User: What chemical problem does this site on the DUF961 domain-containing protein from Gemella pose for a binder?

Expert: Its strands and loops mix hydrophobic side chains with charged groups and exposed backbone. A binder has to cover the greasy parts while leaving polar atoms with partners or access to water. The structures and binding outcomes here all come from computation, not experiment.

User: The target sequence is: MKKLKQFAPFNADLFFSKIELQFTKVEPIKVDGATVGFKYNLLICDDQHNYGEESSLNMGEVIKVKIEDVNSNINFTFGQKVKLINPTASIYGDFSNQLSVKADKIIVVKSDK

The starting design, a 75-residue helical minibinder, is: SLREKMYKKNKKEAEKLLDEMEKLFKKYGDEIMLGYLKDFRKVFKRMKPGYYKKFVKLLRDGLREYIEKVRKKQQ

What does L58T, in the binder's helix 3, do?

Expert: Predicted affinity is about the same. Leu58 lies against the target's Thr24, Leu43 and Phe78, whereas the smaller threonine meets Thr24 and Val62. The binder's Lys54 and Phe55 pick up target Val62 and Leu43, respectively, which may compensate. The starting design remains the template, the best design so far, on which each step builds.

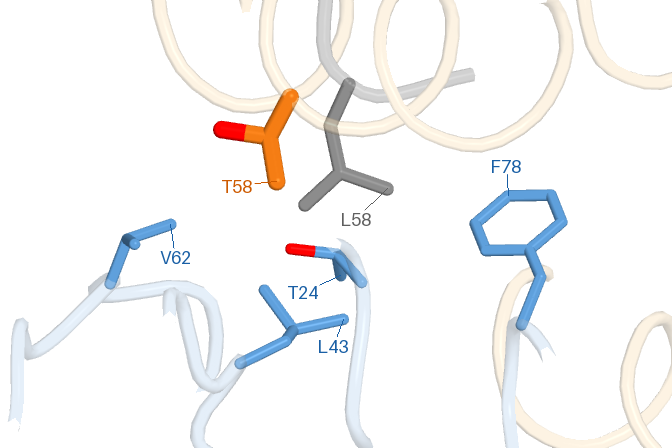
L58T near target Thr24, Leu43, Val62 and Phe78, with the old side chain gray, the new one orange and target residues blue. The close-ups each come from a single predicted structure, whose polar contacts are dashed; the text counts only contacts that most of the models share.

User: And M33Q, in helix 2?

Expert: Computed binding goes up. Methionine rests against the target's Phe78, while glutamine hydrogen-bonds to that residue's backbone. An amide probably suits this spot because it gives a polar loop atom a partner. M33Q enters the template.

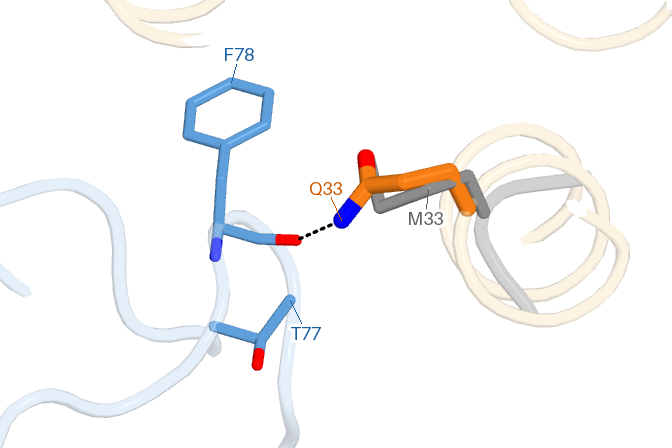
M33Q beside target Thr77 and Phe78.

User: What about F40Y, in the same helix?

Expert: Predicted affinity is far lower. Phe40 nestles among the target's Gln22, Leu43, Phe78 and Gly79. The tyrosine version yields no reliable placement, so I can only infer that its hydroxyl is hard to accommodate. Phe40 stays.

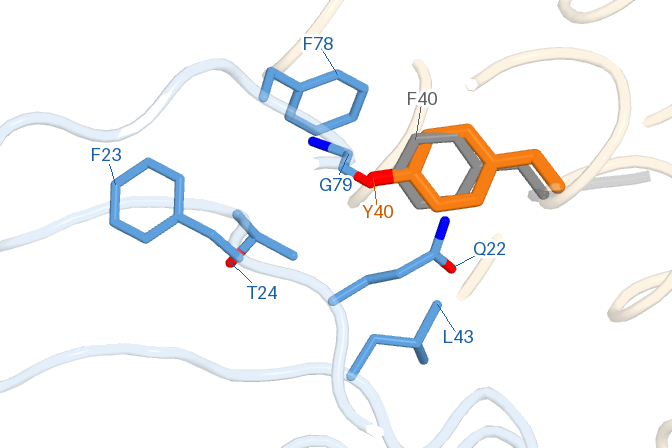
F40Y among target Gln22, Leu43, Phe78 and Gly79.

User: How does G62M, in helix 3, fare?

Expert: Computed binding drops steeply, and the template keeps glycine. Gly62 only grazes the target's Phe78, while methionine presses against it. That added contact does not explain the loss, though a long side chain may crowd the fit around the ring.

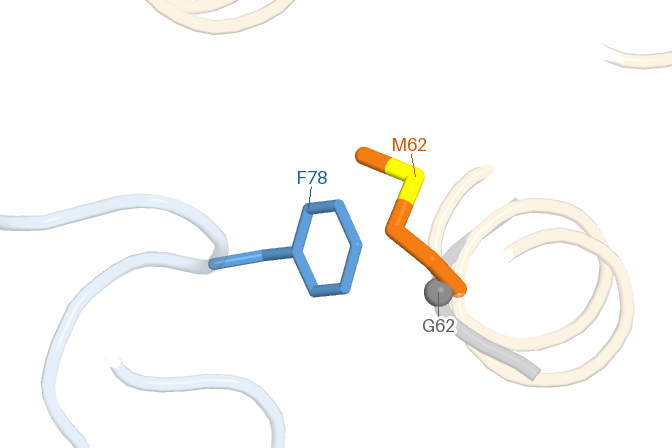
G62M next to target Phe78.

User: What happens with Y51R, also in helix 3?

Expert: It gives higher predicted affinity. Tyrosine lies along the target's Met59, Gly60 and Glu61. Arginine still covers Gly60 and Glu61, reaches Asn58, and hydrogen-bonds to the backbone of Leu57 and Met59. It also forms a salt bridge with Glu61, while the binder's Lys54 loses its own. A positive group with several hydrogen-bond donors seems well matched to backbone carbonyls beside an acid. Arg51 is carried forward.

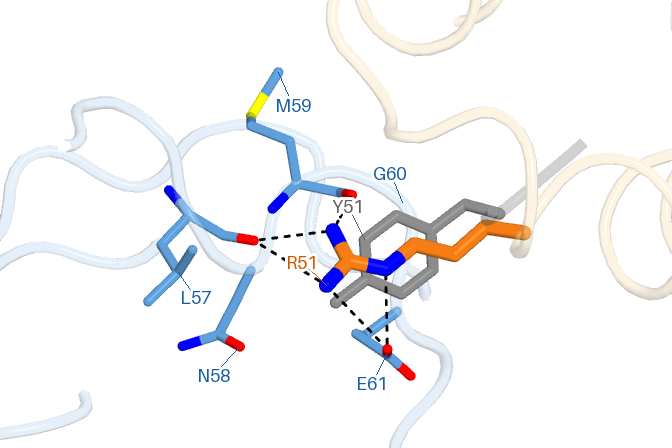
Y51R along the target stretch from Leu57 to Glu61.

User: And D39V, in helix 2?

Expert: Computed binding goes up, so valine joins the template. Asp39 forms a salt bridge with the target's Lys81. Valine gives that up but still touches Lys81, and adds target Gln22 and Cys45. Close nonpolar contact is apparently worth more here than the charge pair, which may have to compete with water.

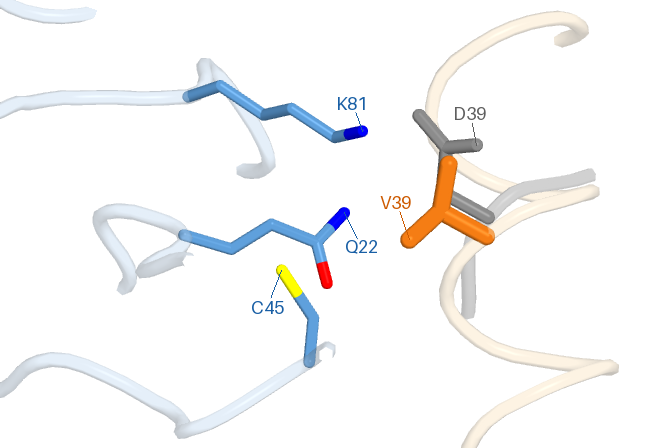
D39V with target Gln22, Cys45 and Lys81.

User: What if F40Y comes together with M47F, in the loop after helix 2?

Expert: Predicted affinity is much lower, and neither is kept. In the template, Phe40 sits in its hydrophobic patch and Met47 covers the target's Gly60. The double variant has no dependable pose. F40Y alone already brings a large loss, so this says little about Phe47.

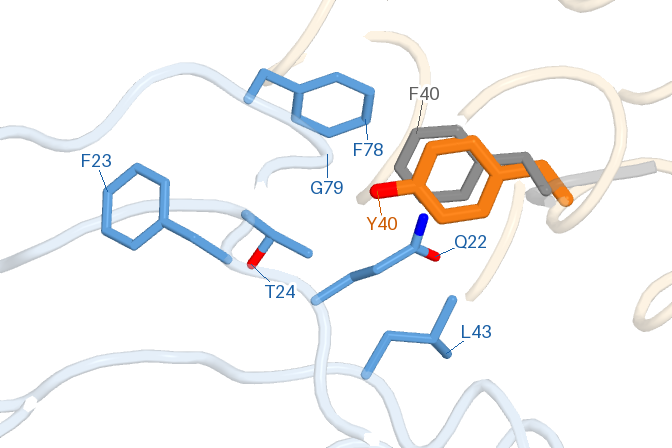
F40Y, from the pair with M47F, near target Gln22, Leu43, Phe78 and Gly79.

User: How about V43Y, in helix 2?

Expert: Computed binding goes down sharply. The binder's Val43 fits against the target's Leu43 and Cys45. With tyrosine, the complex cannot be placed with confidence, perhaps because the ring is too bulky between helix and strand. The template retains valine.

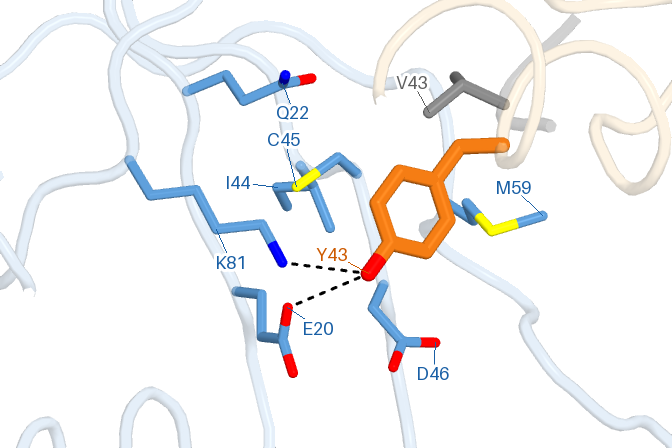
V43Y near target Gln22, Cys45, Asp46 and Met59.

User: What does F40Y do by itself on the present template?

Expert: Again, predicted affinity is far lower. Tyrosine keeps the target's Gln22, Phe78 and Gly79 and hydrogen-bonds to the Gly79 backbone, but loses target Leu43. The binder's Met21 also leaves Phe78, and its Tyr36 loses a backbone hydrogen bond to Gln22. Fitting the hydroxyl may disturb the neighbors. The template is unchanged.

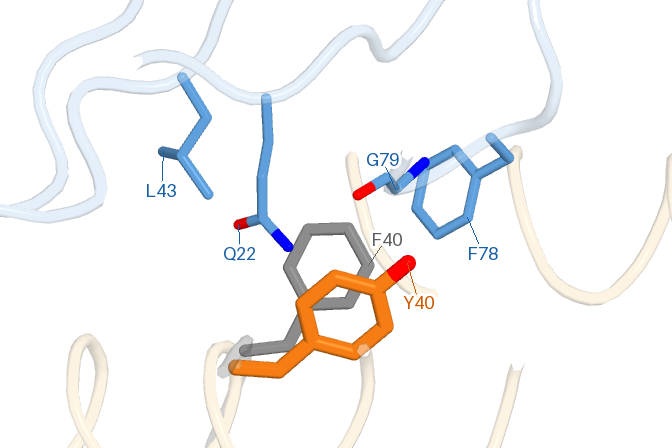
F40Y with target Gln22, Leu43, Phe78 and Gly79.

User: And I32E in helix 2, combined with L58I in helix 3?

Expert: Together they raise computed binding, and both enter the template. Ile32 has no consistent target contact, and glutamate just brushes the target's Gln80. Ile58 keeps target Thr24 and Phe78 but releases Leu43, which the binder's Phe55 now touches. A more polar edge or rearranged packing could help, but neither substitution can be credited alone.

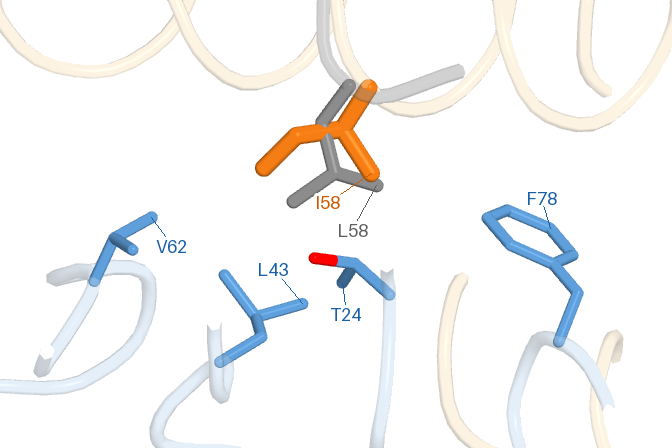
L58I, from the pair with I32E, near target Thr24, Leu43, Val62 and Phe78.

User: With those in place, how does F40Y come out?

Expert: Computed binding once more falls a long way, so phenylalanine remains. Tyrosine preserves contact with the target's Gln22, Leu43, Phe78 and Gly79 and adds the Gly79 backbone hydrogen bond, so the contacts do not account for this. Burying a hydroxyl may cost more than that bond repays.

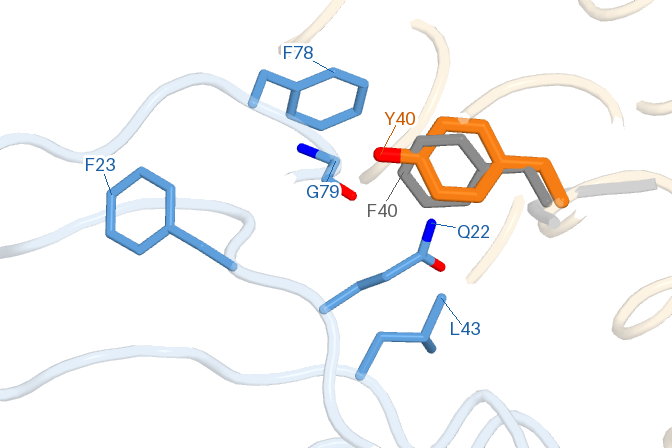
F40Y beside target Gln22, Leu43, Phe78 and Gly79.

User: What about V39S with F40M?

Expert: Predicted affinity is lower, and the pair is set aside. Serine hydrogen-bonds to the target's Gln22 but gives up valine's packing on Gln22, Cys45 and Lys81. Methionine retains Gln22 and Phe78 while losing Leu43 and Gly79. The binder's Val43 moves from target Leu43 to Met59, and its Arg46 gains a salt bridge with target Asp46. Thinner hydrophobic coverage is a plausible cause, though the two effects cannot be separated.

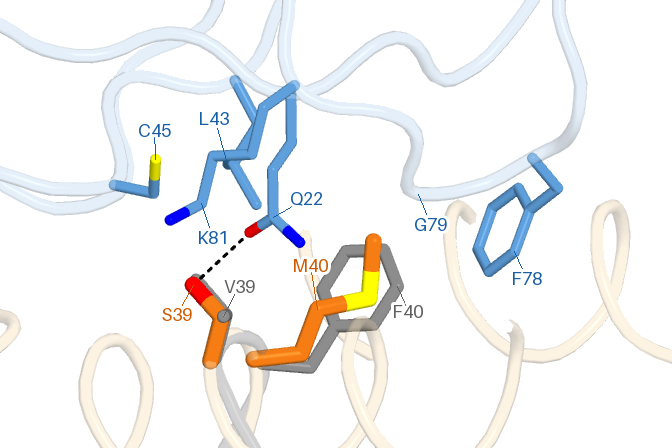
V39S and F40M among target Gln22, Leu43, Cys45, Phe78, Gly79 and Lys81.

User: Does K42F, in helix 2, change anything?

Expert: Computed binding is essentially level. Lysine only skims the target's Cys45, Asp46 and Met59. Phenylalanine settles on Met59, which the binder's Val43 now also touches. More cover for this methionine seems to add little, and Lys42 stays.

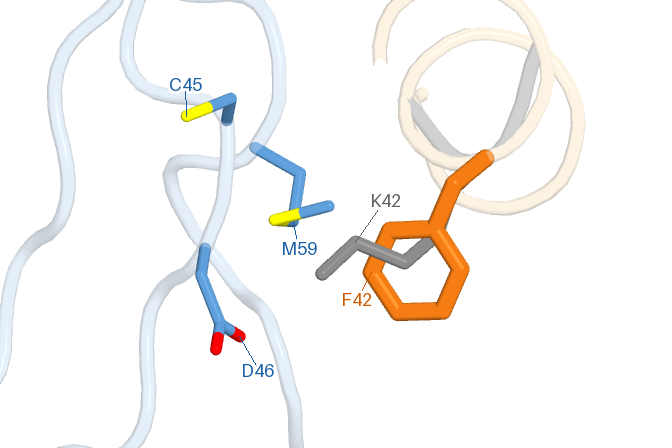
K42F near target Cys45, Asp46 and Met59.

User: What does the reversal R51Y do?

Expert: Computed binding goes down. Tyrosine returns to the target's Met59, Gly60 and Glu61, without arginine's backbone hydrogen bonds, Asn58 contact or Glu61 salt bridge. This supports the inference that those polar links matter, and the template keeps Arg51.

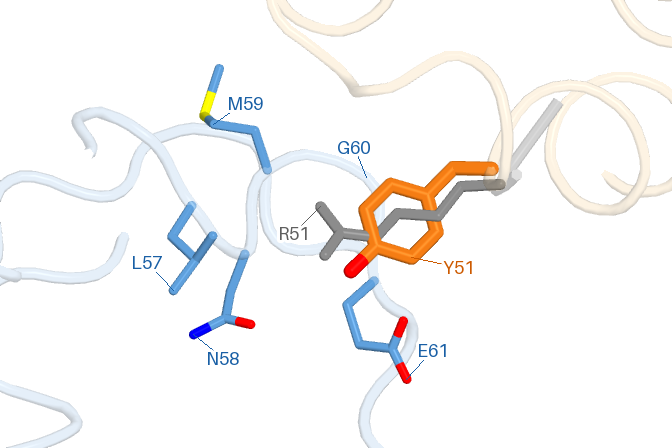
R51Y alongside target Leu57 through Glu61.

User: And M47E, in the loop?

Expert: Predicted affinity is much lower, so Met47 stays. Methionine covers the target's Gly60, but glutamate scarcely reaches Gly60 or Met59. The binder's Arg51 also loses its hydrogen bond to target Leu57 and its packing against Asn58 and Gly60. Methionine may help position the arginine, whereas a nearby negative charge could draw it away.

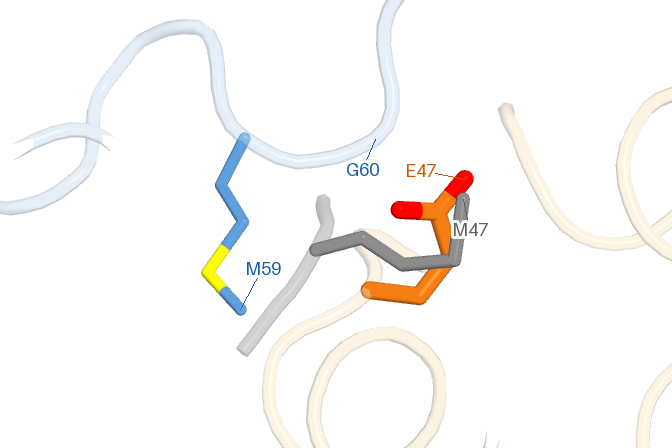
M47E by target Met59 and Gly60.

User: How does R46I, in helix 2, turn out?

Expert: There is no clear change in predicted affinity. Both side chains lean on the target's Met59. The binder's Lys42 gains a hydrogen bond to the target's Cys45 backbone and a salt bridge with its Asp46, while binder Arg51 loses Gly60. These shifts may offset each other, and the template keeps Arg46.

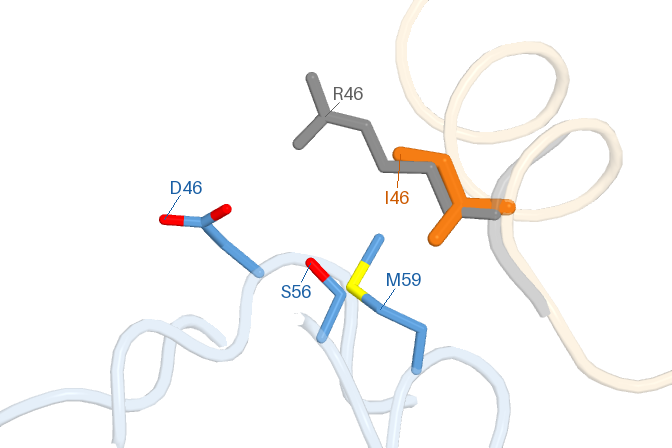
R46I near target Asp46, Ser56 and Met59.

User: Which design is best overall?

Expert: The template carrying I32E, M33Q, D39V, Y51R and L58I. Its predicted affinity is far higher than the starting design's, and its interface is modelled with confidence.

Its sequence is: SLREKMYKKNKKEAEKLLDEMEKLFKKYGDEEQLGYLKVFRKVFKRMKPGRYKKFVKILRDGLREYIEKVRKKQQ

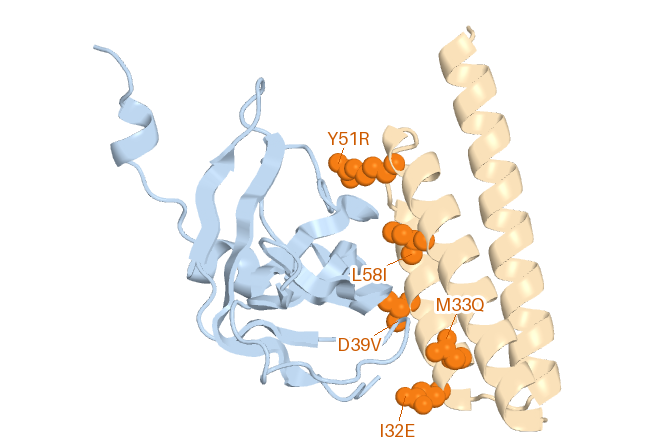
The final complex, with the target pale blue, the binder pale orange and side chains that differ from the start as orange spheres.

User: So what does this target want from a binder?

Expert: The predictions favor a closely fitted hydrophobic center with polar links around it. Binder Phe40 sits over target Leu43 and Phe78, with compact valines at binder positions 39 and 43 against target Cys45. The binder's Met21, Tyr36, Phe55 and Ile58 complete the packing, and its Met47 covers target Gly60.

Around that center, they favor glutamine at binder position 33 for the target's Phe78 backbone, and arginine at 51 for its Leu57 and Met59 backbone and Glu61. Binder positions 42, 46 and 58 tolerate the alternatives tried, and Glu32 is supported only together with Ile58.

They argue against tyrosine at binder positions 40 and 43, methionine in place of Gly62, glutamate at 47, and Ser39 paired with Met40. An extra contact or hydrogen bond does not by itself raise predicted affinity.